# Refining a minibinder against a PqqD family peptide chaperone

The target is the HPr-rel-A system PqqD family peptide chaperone from Sphingomonas.

Target sequence: MEATRYRAPRAADLIATPMDEIVALFHHASGITHLVASPVPELLEALADRWMSAAEIEETFDILDGDRQDLVALLEELAVTGLIEQA

Starting binder: SDQALLDRIAELLIIAVEDPTPETGVEIHRIYMDLRARGFSFEAIRAEVRDYVRRMGFGDLEDRVLDLLENVNQAYENAMRYMENYPSLRPPN

Predicted starting complex, target first:
């Protein structure tokens, strides 16, 4: 049973600055600026201050040209970079 | 010029180590992307920043400045991967 859940920071905890195709996200608590591109900003918005499993994320989004393994790989990378938590 | 960009990113990194802000973060990343587009490798940029830090008397911050630059490079590499490698997500209507 895959029960891993993911959560992104609250929107108030991030400052987003568009840089053409890239968005710079400043995280106040860490002082770190992250660079992200679609689909990451959309995903962070959905996960802002709420826990969701990969299955719940798939129900919220139409995933094009991919499958759950691709979504999970992206979520795991975001956790490694510190943009999201997992539990 | 190339040297002006290298000096400027080093100066901003020194500032950002002690006072990170959204504005310095954006400017650092814009310059880093420009330098990479001009053909500078991470290692070349790192060497120039290290030399600047030492030359300008900020040697006590060297490790912190170079660690921050490593994070800047990692963020650049991540952004390139996101644009190339992950599925399109479409928000609900």
């Amino acid at each position: 049973m895959e029960a891993t859940r993911y959560r992104a920071p609250r929107a108030a905890d991030l400052i987003a600055t568009p840089m053409d195709e890239i968005v710079a996200l400043f995280h106040h608590a860490s002082g770190i600026t992250h660079l992200v591109a679609s689909p990451v900003p959309e995903l962070l918005e959905a996960l802002a201050d709420r826990w969701m499993s990969a299955a719940e994320i798939e129900e919220t989004f139409d995933i094009l040209d991919g499958d759950r393994q691709d979504l999970v790989a992206l979520l795991e990378e975001l956790a490694v970079t510190g943009l999201i938590e997992q539990a | 010029s190339d040297q002006a960009l290298l000096d400027r990113i080093a100066e901003l990194l020194i500032i950002a180590v002690e006072d990170p802000t959204p504005e310095t973060g954006v400017e650092i990343h814009r310059i880093y992307m420009d330098l990479r587009a001009r053909g500078f490798s991470f290692e070349a940029i790192r060497a120039e920043v290290r030399d600047y830090v030492r030359r300008m008397g900020f040697g006590d911050l060297e490790d912190r400045v170079l660690d921050l630059l490593e994070n800047v490079n990692q963020a650049y590499e991540n952004a390139m991967r996101y644009m190339e490698n992950y599925p399109s997500l479409r928000p609900p209507n």

All structures and effects on binding described here are computed predictions, not measurements.

## Mutant 1

The starting binder, our first template, receives the loop substitutions T21→V and S88→T, and the modelled interface deteriorates. T88 keeps serine's backbone hydrogen bond to target L64 and adds bonds to D65. Position 21 still only grazes target F26, but its neighbour P20 loses target G31, which may outweigh that gain. The template stays unchanged.

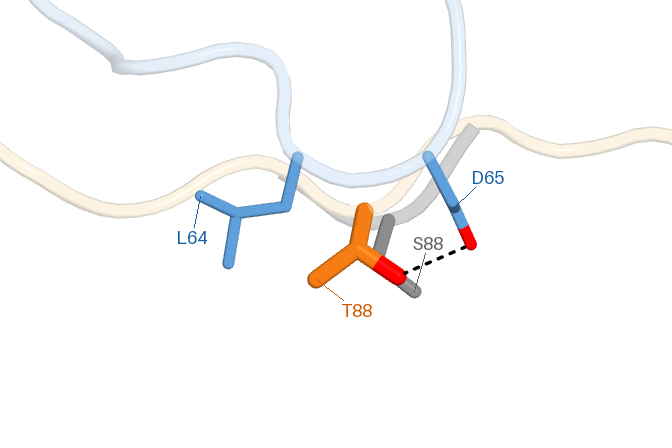
S88→T beside target L64 and D65, with the old side chain gray, the new one orange and target residues blue. In every panel, a dashed line is a polar contact in that particular model; the discussion ignores those that don't recur across predictions.

## Mutant 2

With A79→M in helix 4 and P91→F in the C-terminal strand, the modelled interface holds about level. M79 meets the same target residues as alanine, I22 and L35. F91 reaches target E42, L43 and F61, where proline made little contact. Binder A75, M83 and L89 lose contacts, perhaps cancelling the gains. Neither substitution is kept.

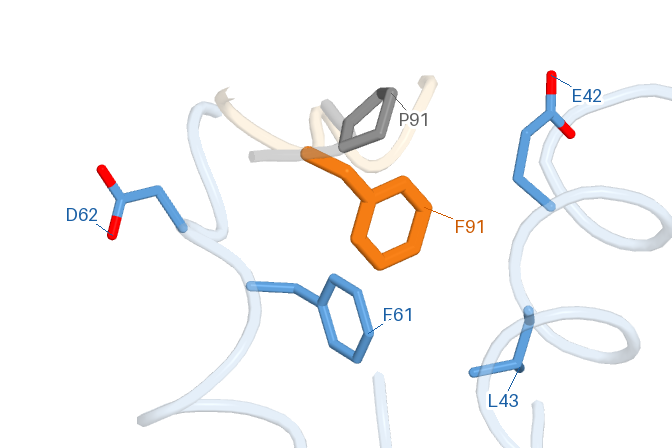
P91→F with target E42, L43, F61 and D62.

## Mutant 3

Combining M33→R in helix 2 with A79→L and P91→R improves the modelled interface. The pose shifts: R33 settles against target I22, L79 adds target V36 to alanine's contacts, and R91 forms a salt bridge with target E42. Fuller hydrophobic packing and charge pairing may both help, though neither is tested alone. This mutant becomes the template.

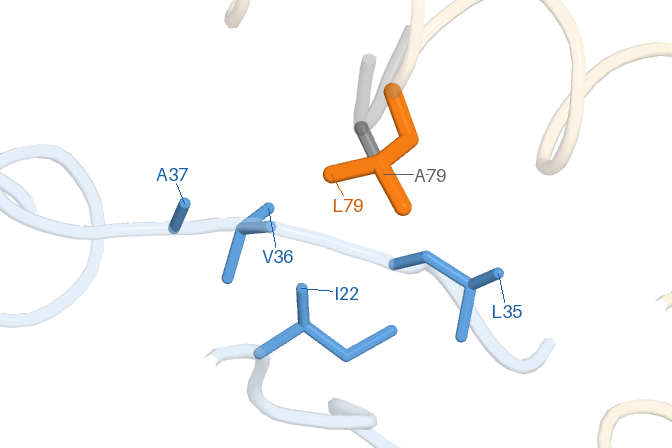
A79→L with target I22, L35, V36 and A37.

## Mutant 4

R30→Q and S88→G leave the modelled interface essentially unchanged. Glutamine lies against target M19 as arginine did, suggesting that this helix 2 contact needs no positive charge. G88 trades a hydrogen bond to target D70 for a backbone bond to L64. The template remains mutant 3.

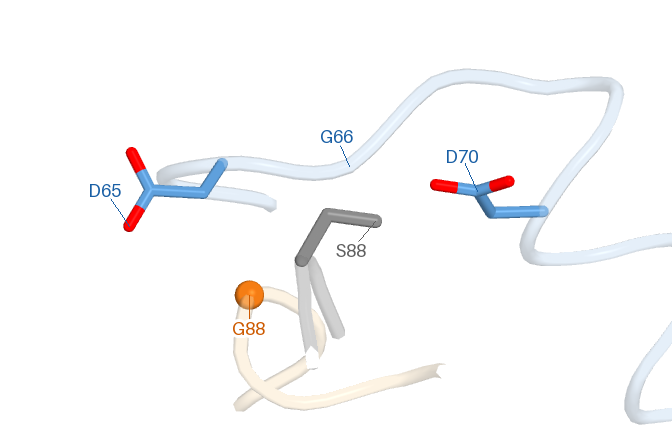
S88→G near target D65, G66 and D70.

## Mutant 5

After H29→F and L89→K, the modelled interface deteriorates sharply. In the template, H29 in helix 2 rests on target T33 and L35, while loop residue L89 sits among target P39, D70, L71 and L74. Lysine may be costly in that largely nonpolar patch, but the mutant cannot be placed reliably, so its contacts are unknown. It is discarded.

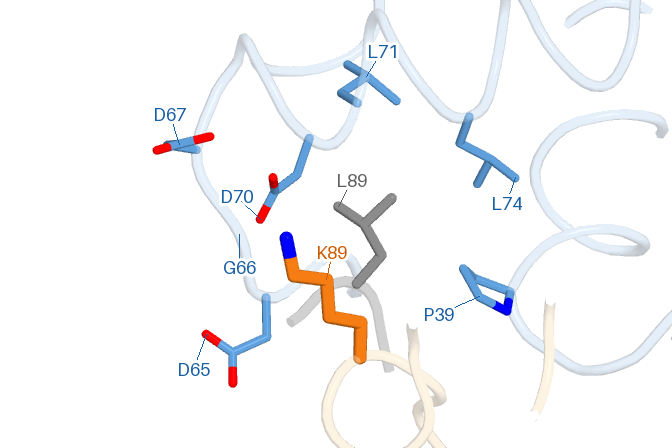
L89→K, overlaid on the template's pose, with target P39, D70, L71 and L74.

## Mutant 6

N71→H and R90→I come next, and the modelled interface improves greatly. Arginine only skimmed the target from the strand, whereas I90 nestles among target P39, L43, F61, D62, I63 and L71. On either side, binder L89 and R91 gain backbone hydrogen bonds to target L64 and D62, and R91 also pairs with the charge of D62.

A hydrophobic anchor plausibly holds the strand in register, although H71 in helix 4, now against target I32, may contribute. Both substitutions enter the template.

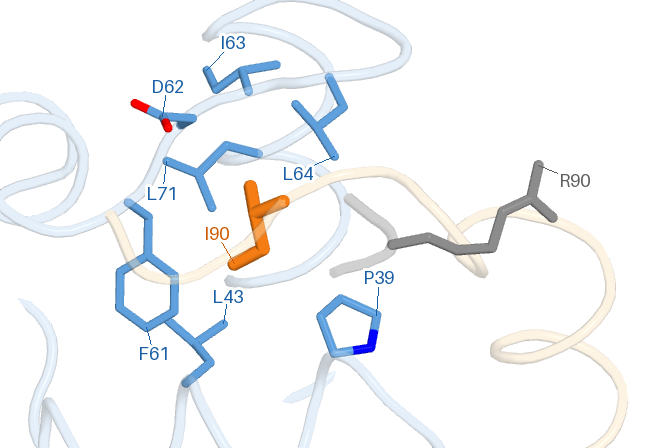
R90→I, with the old binder overlaid on the new pose, among target P39, L43, F61, I63 and L71.

## Mutant 7

With A75→T, I90→M and R91→V, the modelled interface deteriorates. T75 in helix 4 gains target L35, and M90 keeps most of isoleucine's partners. V91 preserves the backbone bond to target D62 but cannot form the salt bridge. That loss is a possible cause, as is the rearrangement of contacts around binder Y82. Mutant 6 remains the template.

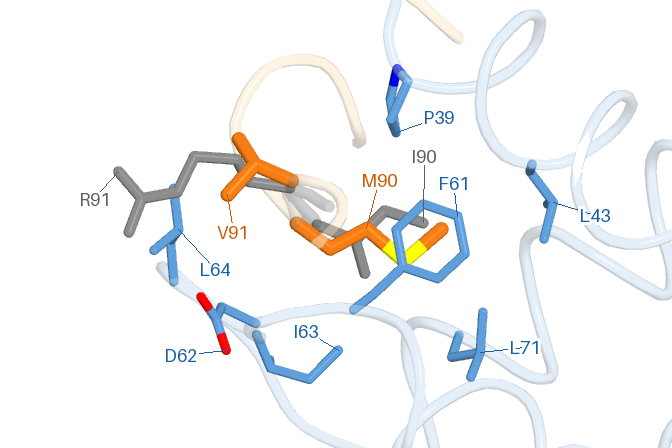
I90→M and R91→V with target P39, F61, D62, I63 and L64.

## Mutant 8

V26→L, M83→V and L89→K make the modelled interface deteriorate markedly. L26 retains target T17 and M19, and position 83 stays peripheral. K89 forms a salt bridge with target D70 but gives up leucine's contact with L74, suggesting that a charge pair is a poor replacement for nonpolar packing here. None is retained.

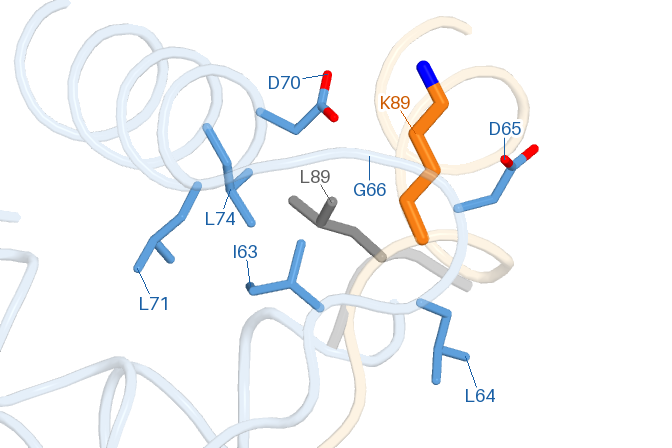
L89→K with target L64, D70, L71 and L74.

## Mutant 9

The loop after helix 4 takes Y86→F and S88→G, and the modelled interface improves. Without the hydroxyl, F86 loses a hydrogen bond to target E77, but its ring now covers A73 as well as L74 and E77. G88 gives up a backbone bond to target D65, while binder R33 gains a salt bridge to target E21. Better ring seating or a more flexible loop could explain the result. This is the new template.

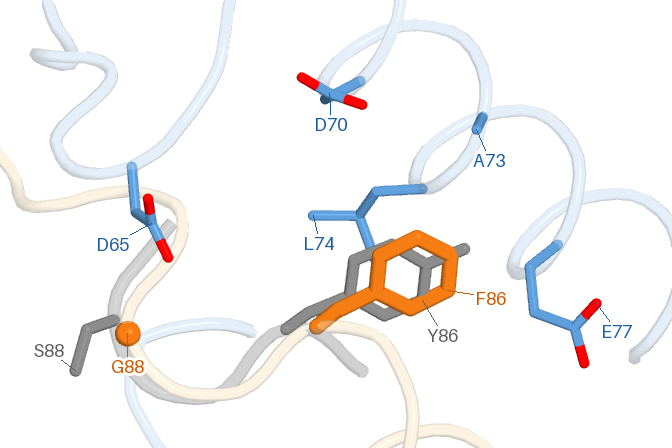
Y86→F and S88→G with target D65, D70, A73, L74 and E77.

## Mutant 10

When T21→I accompanies L89→V, the modelled interface deteriorates steeply. Valine keeps the backbone bond to target L64, but its shorter side chain no longer reaches L74. Position 21 remains marginal, and binder P20 loses target G31, as in mutant 1. Either loss could matter, and the template stands.

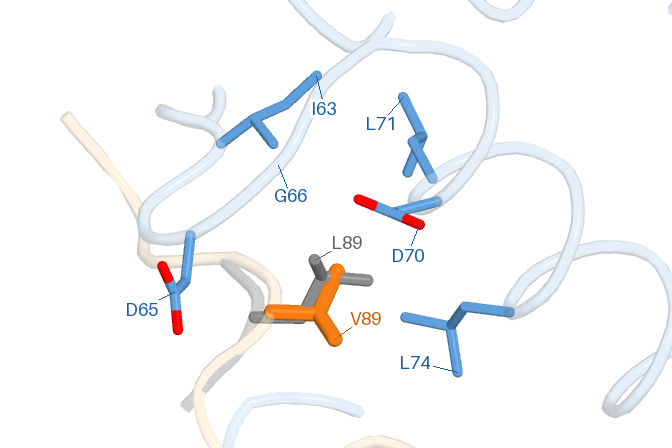
L89→V with target I63, D70, L71 and L74.

## Mutant 11

P22→W, I90→W and R91→Y cause the modelled interface to deteriorate severely. W22 in helix 2 adds target T17, A24 and T33 to proline's contacts. However, positions 90 and 91 lose all lasting contact with the target. Tryptophan is probably too bulky for isoleucine's site, though tyrosine may also unseat the strand. The mutant is dropped.

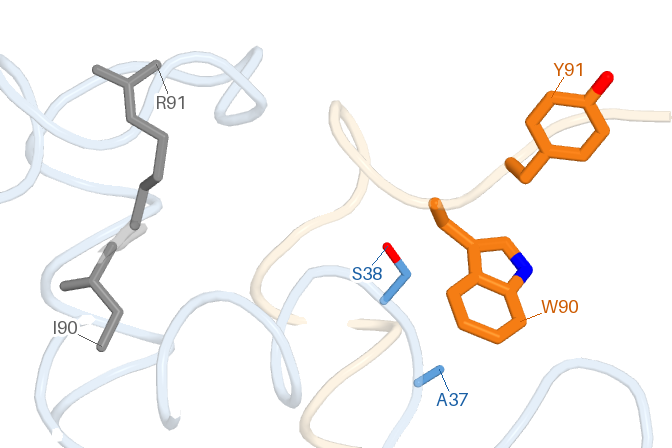
I90→W and R91→Y, with the old binder overlaid on the new pose, near target A37 and S38.

## Mutant 12

With P22→M and N93→L, the modelled interface deteriorates substantially. M22 keeps target I15 but loses F26. At the binder's C-terminus, leucine retains the backbone bond to target T60 but lacks asparagine's hydrogen bonds to E59 and D62. Both sites may contribute, and neither substitution is adopted.

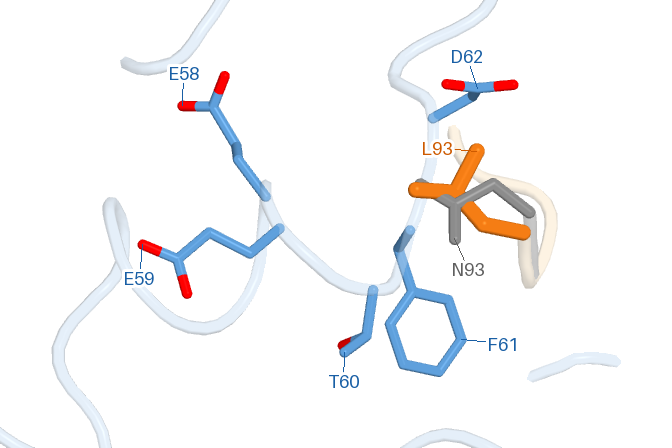
N93→L with target E59, T60, F61 and D62.

## Mutant 13

This mutant carries T24→I, R30→Q and L89→V, and its modelled interface deteriorates sharply. Position 24 makes no lasting target contact before or after, and Q30 still meets target M19. V89 again loses target L74. Since mutant 10 shares that loss, shortening the leucine is the likeliest cause. Mutant 9 stays as the template.

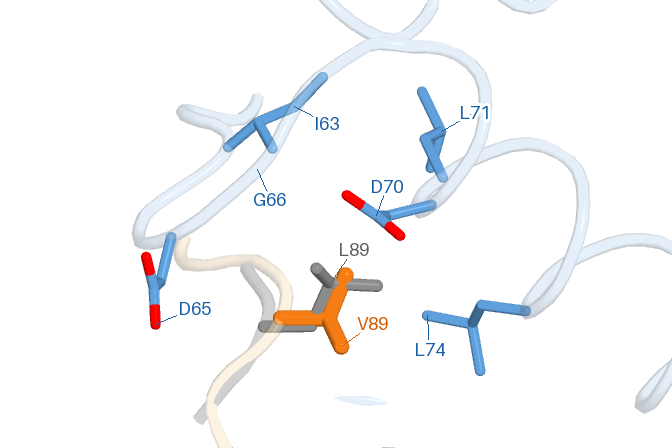
L89→V near target D65, D70, L71 and L74.

## Mutant 14

Following A75→V, F86→M and N93→K, the modelled interface deteriorates greatly. V75 gains target H34, L35 and T81, and K93 swaps asparagine's hydrogen bond to target D62 for a salt bridge. M86, however, only brushes target A73, L74 and E77. Losing the ring's broad contact may outweigh the additions. All three are set aside.

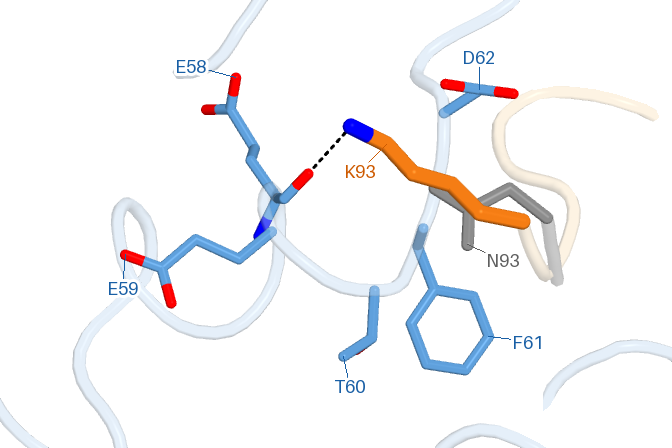
N93→K with target E58, E59, T60, F61 and D62.

## Mutant 15

G25→F, D60→E and R91→P are introduced together, and the modelled interface deteriorates markedly. Binder F25 reaches target F26, while binder position 60 stays out of contact. Proline has neither a backbone NH nor a charge, and both of arginine's links to target D62 vanish. Binder L89 also loses its backbone bond to target L64, pointing to disrupted strand pairing. The template is unchanged.

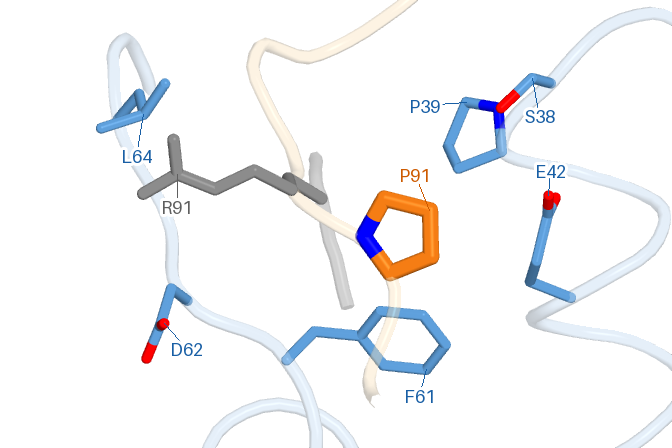
R91→P with target S38, F61, D62 and L64.

## Mutant 16

With R91→H and N93→E, the modelled interface deteriorates severely. H91 still touches target L64 but releases D62, and E93 loses asparagine's hold on target E59, T60 and D62. Removing a positive charge and adding a negative one probably suits this acidic stretch poorly. Neither is carried forward.

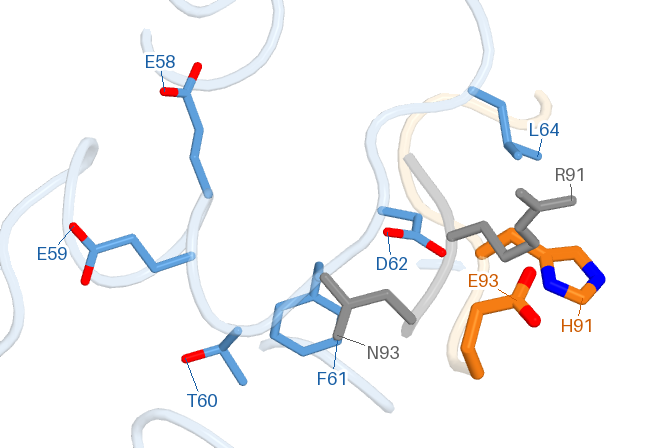
R91→H and N93→E with target E59, T60, D62 and L64.

## Mutant 17

Pairing R30→E with Y82→V makes the modelled interface deteriorate. E30 only grazes target M19, which arginine leaned on. In helix 4, the small valine fails to reproduce tyrosine's packing against target A37, V40 and L74. Looser contact at either site could be responsible, and the template is retained.

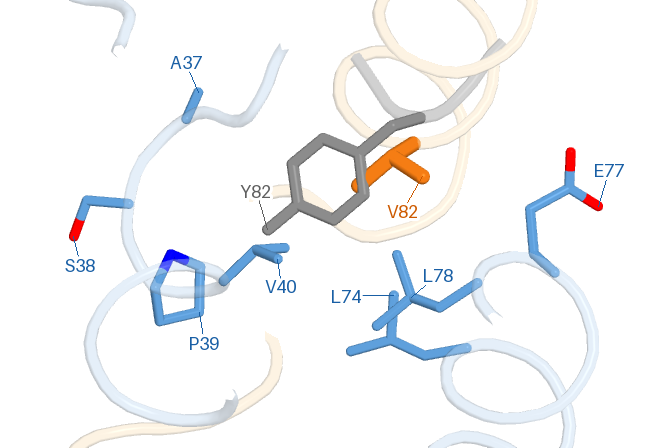
Y82→V with target A37, V40, L74 and E77.

## What this target wants from a binder

The best design is mutant 9, which carries M33→R, N71→H, A79→L, Y86→F, S88→G, R90→I and P91→R. Its modelled interface is confidently predicted and greatly improved over the start.

Final binder: SDQALLDRIAELLIIAVEDPTPETGVEIHRIYRDLRARGFSFEAIRAEVRDYVRRMGFGDLEDRVLDLLEHVNQAYENLMRYMENFPGLIRPN

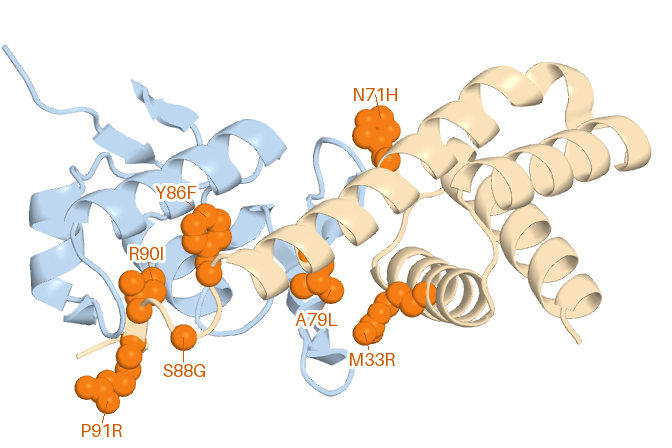
The final complex, with the target pale blue, the binder pale orange and side chains that differ from the start as orange spheres.

Because every mutant combines substitutions, preferences at single positions are inferences. The predictions chiefly favor a binder tail that pairs its backbone with target T60, D62 and L64. Hydrophobic side chains support it: isoleucine at 90 against target P39, F61 and I63, and leucine at 89, long enough to reach target L74. Arginine at 91 and asparagine at 93 complement the acidic edge around target D62.

The predictions also favor aromatic rings at binder 82 and 86 beside target L74, and leucine at 79 against target I22, L35 and V36. Binder P20, P22, V26, H29, R30 and R33 provide a further contact surface, and H71 meets target I32.

They disfavor shortening or charging binder position 89, arginine or tryptophan at 90, proline at 91, an acidic residue at 93, and removing the rings at 82 or 86. In these models, extra contacts elsewhere do not make up for a dislodged strand.